Tuning a nanobody against Ferrimonas TusB

The target was TusB from Ferrimonas, a subunit of a sulfurtransferase complex. The site spanned exposed strands and neighbouring helices and loops, offering backbone hydrogen-bonding groups alongside polar and hydrophobic side chains.

Target sequence: MSSLASLPTLHTLSQICANPDALMQQLRYRNNGDPVLLLQDAVLMAQQPRFSDSLNQLQLYILNDDLVARGVTIAPNVNATIIDYSQFVQLTLNTQQQVAW

Starting nanobody: QVQLVESGGGLVQAGGSLRLACIASGRSISTIAMAWFRQAPGKEREFVAAITADGLLTYYGESVKGRFTISRDNAKNTVYLQMNRLKPEDTAVYFCAALEGVLTYDITEEDVDFWGQGTQVTVSS

This is the structural model for those sequences.
Amino acid sequence: MSSLASLPTLHTLSQICANPDALMQQLRYRNNGDPVLLLQDAVLMAQQPRFSDSLNQLQLYILNDDLVARGVTIAPNVNATIIDYSQFVQLTLNTQQQVAW
Amino acid sequence: QVQLVESGGGLVQAGGSLRLACIASGRSISTIAMAWFRQAPGKEREFVAAITADGLLTYYGESVKGRFTISRDNAKNTVYLQMNRLKPEDTAVYFCAALEGVLTYDITEEDVDFWGQGTQVTVSS
Repeated sequence: MSSLASLPTLHTLSQICANPDALMQQLRYRNNGDPVLLLQDAVLMAQQPRFSDSLNQLQLYILNDDLVARGVTIAPNVNATIIDYSQFVQLTLNTQQQVAW
Repeated sequence: QVQLVESGGGLVQAGGSLRLACIASGRSISTIAMAWFRQAPGKEREFVAAITADGLLTYYGESVKGRFTISRDNAKNTVYLQMNRLKPEDTAVYFCAALEGVLTYDITEEDVDFWGQGTQVTVSS
């Protein structure tokens, strides 16, 4: 575990982006290595192959409850960590701040 | 494409501690989740611990929770398992594992993409 001064920022997305360029534009201020968490309708991007390359540039987390609620199957080439609410809490405790987009 | 070599196994008294290391070569593990599994004689490989690529989340099997700690040092391309308060039931061959793709919180051996050769841990009573 890093010191508090060096802990990354958790970036959350709750809405689908129009396209991969819009996704990366929305995340333009993230530092390399910052975790990104997909919540709510944003999880829909993970099922669409057109987003896979952009999502694979990220340290990507996806909330399982939102996948199940929407019947989402993650696209074959997406690398991601699927988490529950307990692990979401653990992410917030291991990050310096949380920023929603 | 990645080779995993475990070290640090051996014979230890019950209640003792050991630290296992897994050195990866061929590729950086900085983007890969890593795990430890173990296999006791006559049993299937069982999940022990896992850690996400960025190190922000860790996962533990119920039998080792509170006693074992997984960690990683991406600069050294190495994953560690600190094993405290060892019991005879912890006797097993311990395998380092690399997991690509989607990582869920119910980790099984079917999720593993690359295995190490294993290191023996023997805990005497």

All structures and binding verdicts here came from computation, not experiment. Numbering runs sequentially along each chain, without an antibody scheme.

The starting binder's CDR2 touched target Tyr61 and the region around Gln87 and Leu91, while CDR3 paired its backbone with target Ala80 and Ile82. Each mutant was built on the best design so far, the incumbent, and every change was in the binder.

1. In this binder, Thr52Ser with Tyr59Glu boosted predicted binding. Both sat in CDR2. Ser52 kept the hydrogen bond to target Tyr61. Tyr59 had only leaned on target Gln87, whereas Glu59 also hydrogen-bonded to it, a natural pairing of carboxylate and amide. Binder Thr58 gained a backbone bond to target Gln90. The extra bonds plausibly helped, and this mutant became the incumbent.

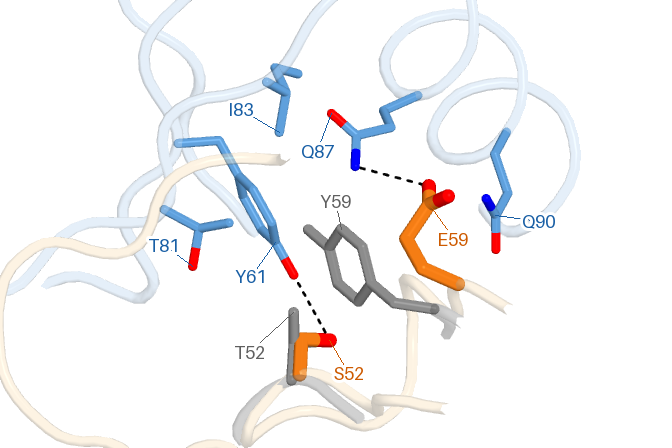
Tyr59Glu and Thr52Ser near target Tyr61 and Gln87, with old side chains gray, new ones orange and target residues blue. Throughout, dashed lines are the polar contacts of just the one model drawn; the text follows the consensus of the predictions, so the two can differ.

2. Benchmarked against the incumbent, the Glu59Tyr, Gly101Arg and Val102Ala mutant ranked lower for predicted binding. Tyr59 lost hold of target Gln87. In CDR3, Arg101 found no lasting partner, and Ala102 lay against target Ala80 and Thr81 instead of Ile74 and Ile82. Binder Leu103 also lost its backbone bond to target Ala80, suggesting that both loops had loosened.

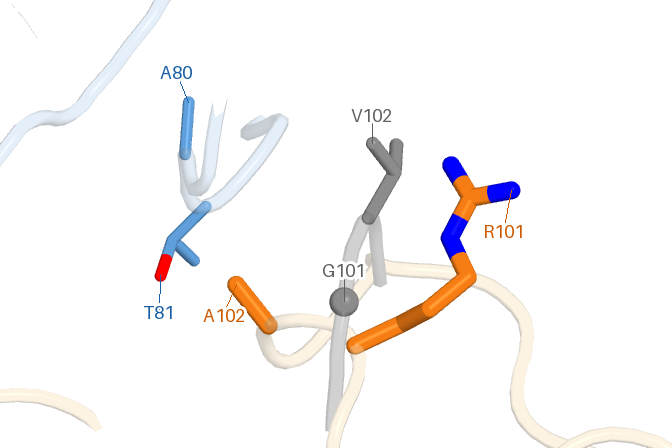
Val102Ala and Gly101Arg by target Ala80 and Thr81, with the old binder overlaid on the new pose.

3. Once the binder acquired Glu59Tyr and Val102Ala, the complex was expected to be far less stable. No reliable pose emerged, so I could not tell what replaced the bond to target Gln87 or the packing on target Ile74 and Ile82. This was the previous mutant without Arg101, so the arginine apparently softened the loss there.

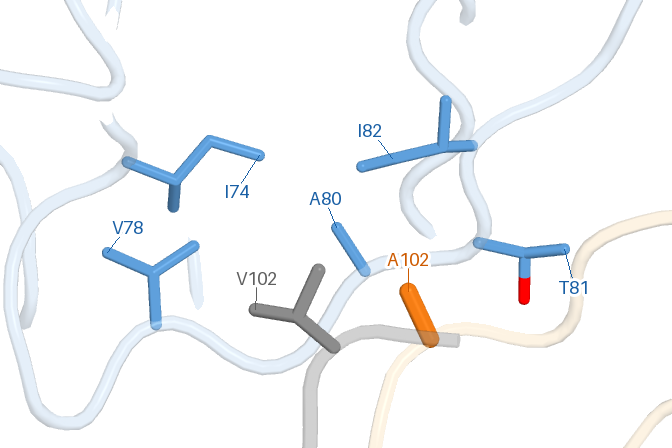
Val102Ala near target Ile74 and Ile82, overlaid on the earlier pose.

4. The short version for Leu56His with Tyr105Trp: likely much worse binding. His56 in CDR2 kept leucine's contacts with target Pro8, Pro35 and Asn94. In CDR3, Tyr105 had bonded to target Asn64 and Ile82 and rested on Ile83, Asp84 and Gln87, but Trp105 touched only Thr81 and Gln87. The pose shifted, perhaps because the larger ring fitted poorly.

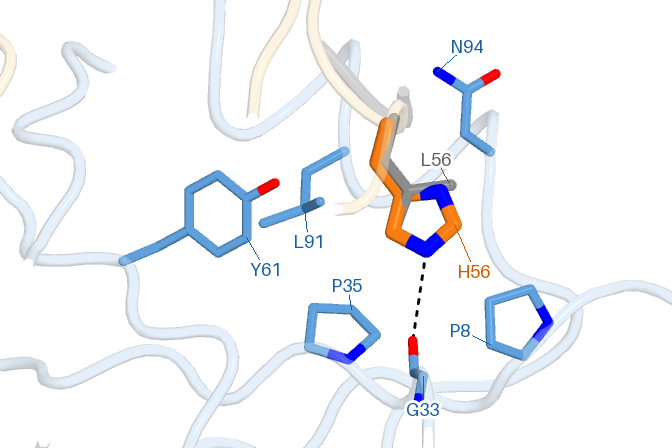
Leu56His among target Pro8, Pro35 and Asn94.

5. My guess from the modelling was that Leu56Ala with Leu103Phe greatly weakened binding. Ala56 kept the backbone bond to target Asn94 but no longer reached Pro8 or Pro35. Phe103 preserved the pairing with target Ala80 and Ile82 and added contact with Thr81. Lost hydrophobic packing at 56 was the visible cost, though phenylalanine may have contributed.

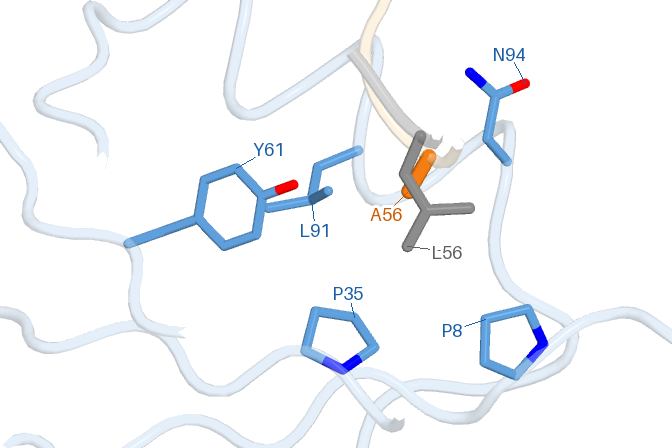
Leu56Ala near target Pro8 and Pro35.

6. In this binder, Gly101Trp with Tyr105Asn sharply reduced predicted binding. Trp101, like the glycine, only grazed the target. Asn105 hydrogen-bonded to target Asp84 and Gln87 but gave up tyrosine's broad packing. Binder Leu103 lost both backbone bonds, and Val102 left target Ile74. The new polar contacts apparently could not pay for an unpaired loop.

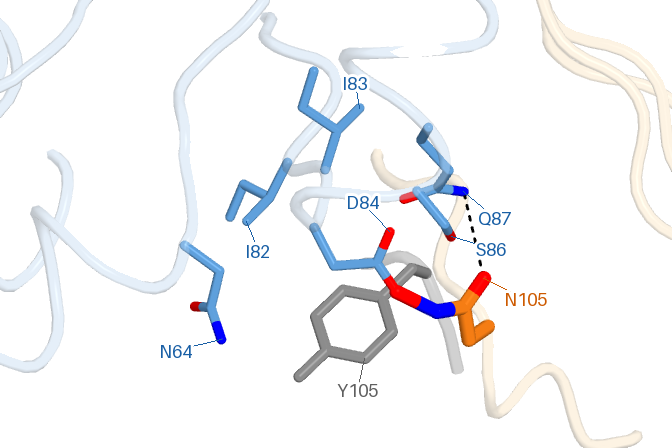
Tyr105Asn near target Asn64, Asp84 and Gln87.

7. Against the incumbent, the Gly101Arg, Val102Ala and Tyr105Leu mutant ranked lower for predicted binding. Arg101 bonded to the backbone of target Pro76 and Val78, as its long, donor-rich side chain is suited to do. However, Ala102 merely brushed target Ala80, and Leu105 held none of tyrosine's contacts. One anchor seemed to have come at the expense of two.

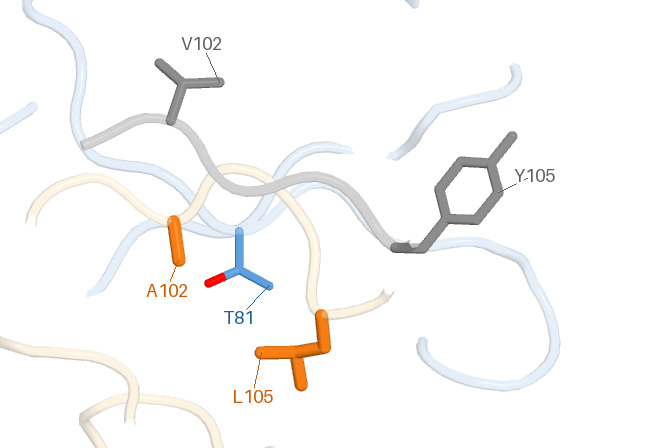
Tyr105Leu and Val102Ala with target Thr81, the old binder overlaid on the new pose.

8. With Leu57Glu and Leu103Asn in the binder, the complex was predicted to be much less stable. Leu57 in CDR2 had nestled against target Tyr61, Gln87 and Gln90, while Leu103 paired with the target's backbone. The mutant could not be placed with confidence. Burying a carboxylate at 57 would be costly, but that was only an inference.

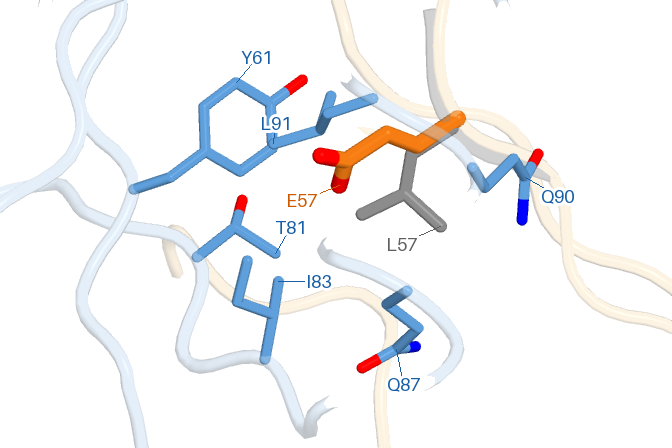
Leu57Glu near target Tyr61, Gln87 and Gln90, overlaid on the earlier pose.

9. The short version for Leu57Phe with Leu103Val: likely far worse binding. The same positions stayed hydrophobic this time, yet the pose was again uncertain. Greasiness alone evidently was not enough. A rigid ring may have crowded the space beside target Tyr61, though the valine could not be ruled out.

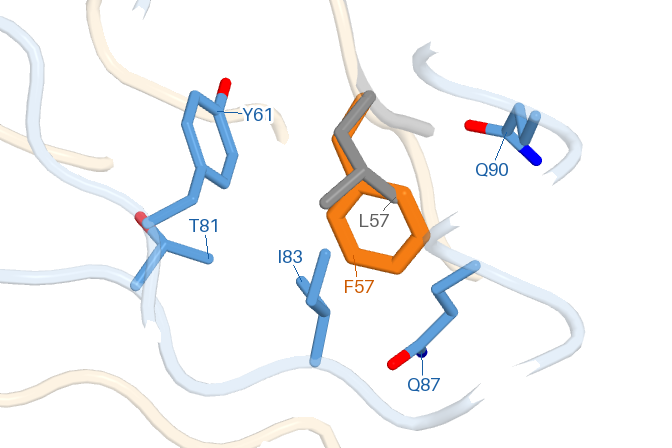
Leu57Phe near target Tyr61, Ile83 and Gln87.

10. My computed guess was that Val102Ala with Tyr105Leu strengthened binding. Ala102 kept valine's packing on target Ile74 and Ile82 and added a backbone bond to Val78. Leu105 traded tyrosine's many contacts for packing on target Thr81. Smaller side chains may have let CDR3 settle better along the strand. This became the incumbent, and since it differed from mutant 7 only by keeping Gly101, arginine had been a liability in that setting.

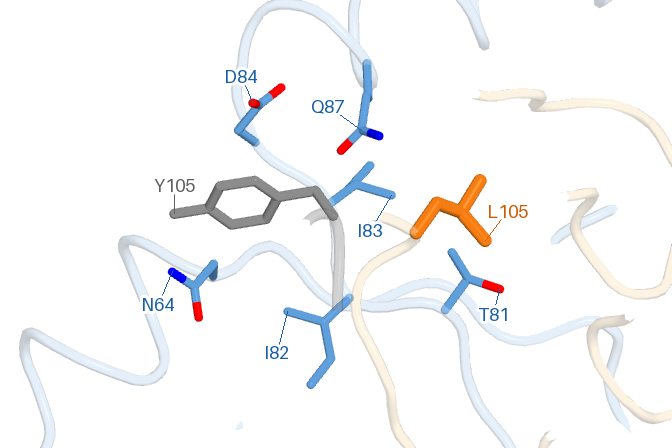
Tyr105Leu near target Asn64, Thr81 and Ile83.

11. In this binder, Glu59Tyr with Gly101Arg reduced predicted binding. Tyr59 touched target Gln87 without hydrogen-bonding to it. Gly101 had by now formed backbone bonds with target Asn79 and Ala80, whereas Arg101 only skimmed Asn79. Binder Ala102 gained contacts there, but Ser52 lost its bond to target Tyr61, so the polar losses probably dominated.

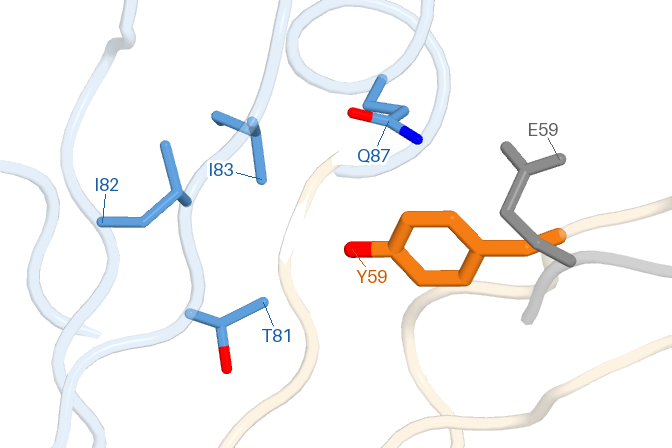
Glu59Tyr beside target Ile83 and Gln87.

12. Next to the incumbent, the Thr31Asp, Ser52Thr and Ala102Asp mutant ranked far lower for predicted binding. Asp31 in CDR1 lost a faint touch on target Asn79, and Thr52 no longer bonded to target Tyr61. Asp102 gave up target Ile74, Ile82 and the Val78 backbone bond. I suspected the charge beside those isoleucines most, since threonine at 52 had bonded normally in the starting design.

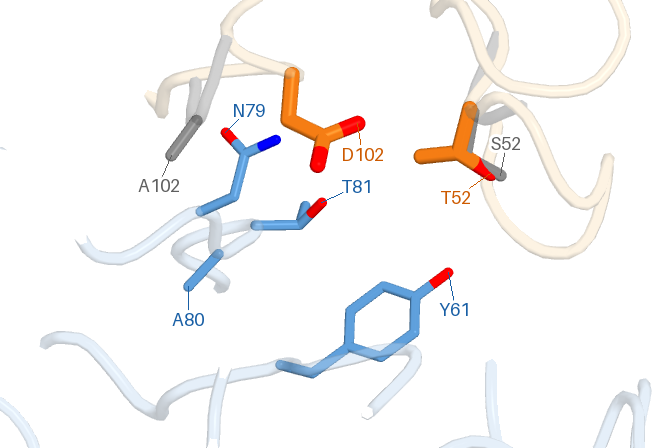
Ala102Asp and Ser52Thr near target Tyr61, Asn79 and Ala80, with the old binder overlaid on the new pose.

13. Given Gly101Ser and Leu103Phe, the complex was expected to be far less stable. Ser101 lost glycine's bonds to target Asn79 and Ala80. Phe103 lay on target Thr81 but no longer paired with Ala80 or Ile82. Phenylalanine had kept that pairing in mutant 5, so the ring alone did not explain the disruption.

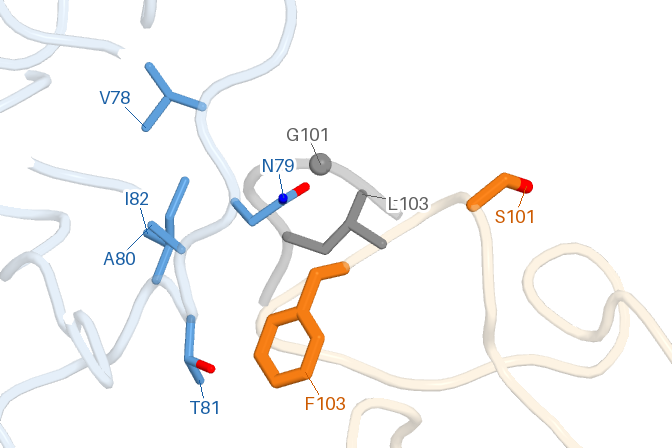
Leu103Phe and Gly101Ser along target Asn79 to Ile82.

14. The short version for Ser52Thr, Leu103Glu and Leu105Met: likely worse binding. Thr52 matched serine's contacts with target Tyr61 and Thr81, Glu103 kept both backbone bonds, and Met105 added target Gln87 to its packing on Thr81. The contacts did not account for the drop.

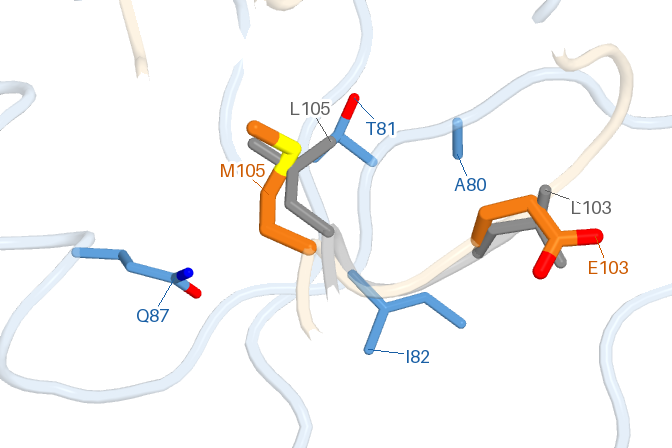
Leu103Glu and Leu105Met near target Thr81, Ile82 and Gln87.

15. My reading of the prediction was that Ser30Gln, Gly101Leu and Ala102Val greatly weakened binding. Ser30 in CDR1 had hardly reached target Gln59, while 101 and 102 had bonded to target Val78, Asn79 and Ala80. No trustworthy pose resulted. Valine at 102 had been tolerated earlier, so I tentatively suspected leucine, bulky and with no side-chain donors for that loop.

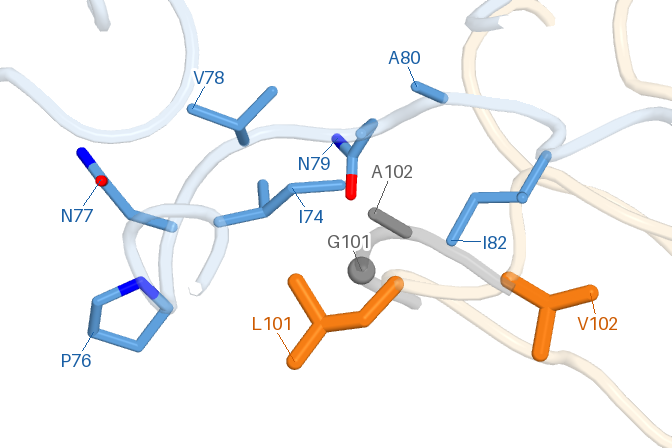
Gly101Leu and Ala102Val near target Val78, Asn79 and Ile82, overlaid on the earlier pose.

16. In this binder, Ala33Ser, Leu57Val and Gly101Arg together boosted predicted binding. Position 33 in CDR1 made no stable target contact either way. Val57 kept target Tyr61, Gln87 and Leu91 and exchanged Gln90 for Ile83. Arg101 swapped glycine's bonds for ones to the backbone of target Pro76 and Val78, while binder Ala102 bonded to target Asn79 and Thr58 to target Gln87. This became the incumbent despite binder Glu59 approaching the like-charged target Asp84. Since Arg101 had hurt in mutant 7, the other changes presumably accommodated it or outweighed its cost.

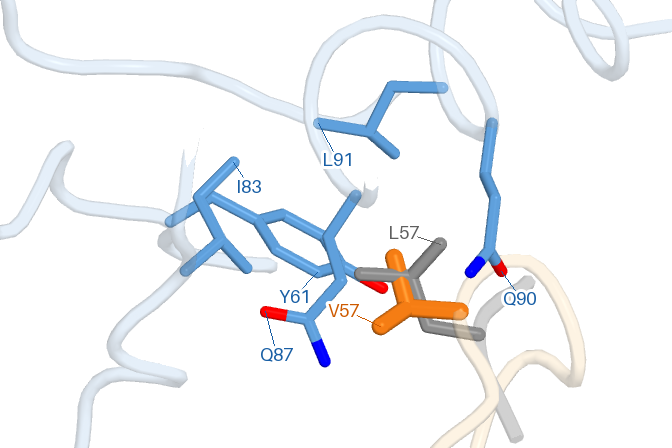
Leu57Val among target Tyr61, Ile83, Gln87 and Leu91.

Mutant 16 was the overall best, with a confidently modelled interface and far better predicted binding than the start. It carried Ala33Ser, Thr52Ser, Leu57Val, Tyr59Glu, Gly101Arg, Val102Ala and Tyr105Leu.

Final nanobody: QVQLVESGGGLVQAGGSLRLACIASGRSISTISMAWFRQAPGKEREFVAAISADGLVTEYGESVKGRFTISRDNAKNTVYLQMNRLKPEDTAVYFCAALERALTLDITEEDVDFWGQGTQVTVSS

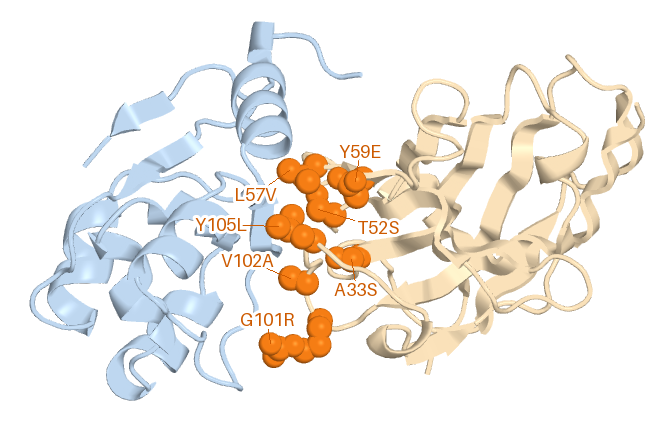
The final complex, with the target pale blue, the binder pale orange and side chains differing from the start as orange spheres.

So what did this target want? In CDR2, the predictions favored a small hydroxyl at 52 and Asp54 to bond target Tyr61, leucine at 56 against target Pro35 and Leu91, and a compact aliphatic residue at 57. Glutamate at 59 bonded target Gln87, as did the backbone of binder Thr58.

In CDR3, they favored backbone pairing with the target strand through Leu103, a small nonpolar residue at 102, and leucine at 105, which ended up against target Asn64 and Ile82 to Asp84. Position 101 suited glycine or, depending on context, an arginine reaching the backbone of target Pro76 and Val78.

The predictions disfavored mutants with acids at 57 or 102, tyrosine restored at 59, tryptophan at 101 or 105, or any tested replacement of Leu56 or Leu103. Those changes always came with others, so they are best treated as cautions about combinations.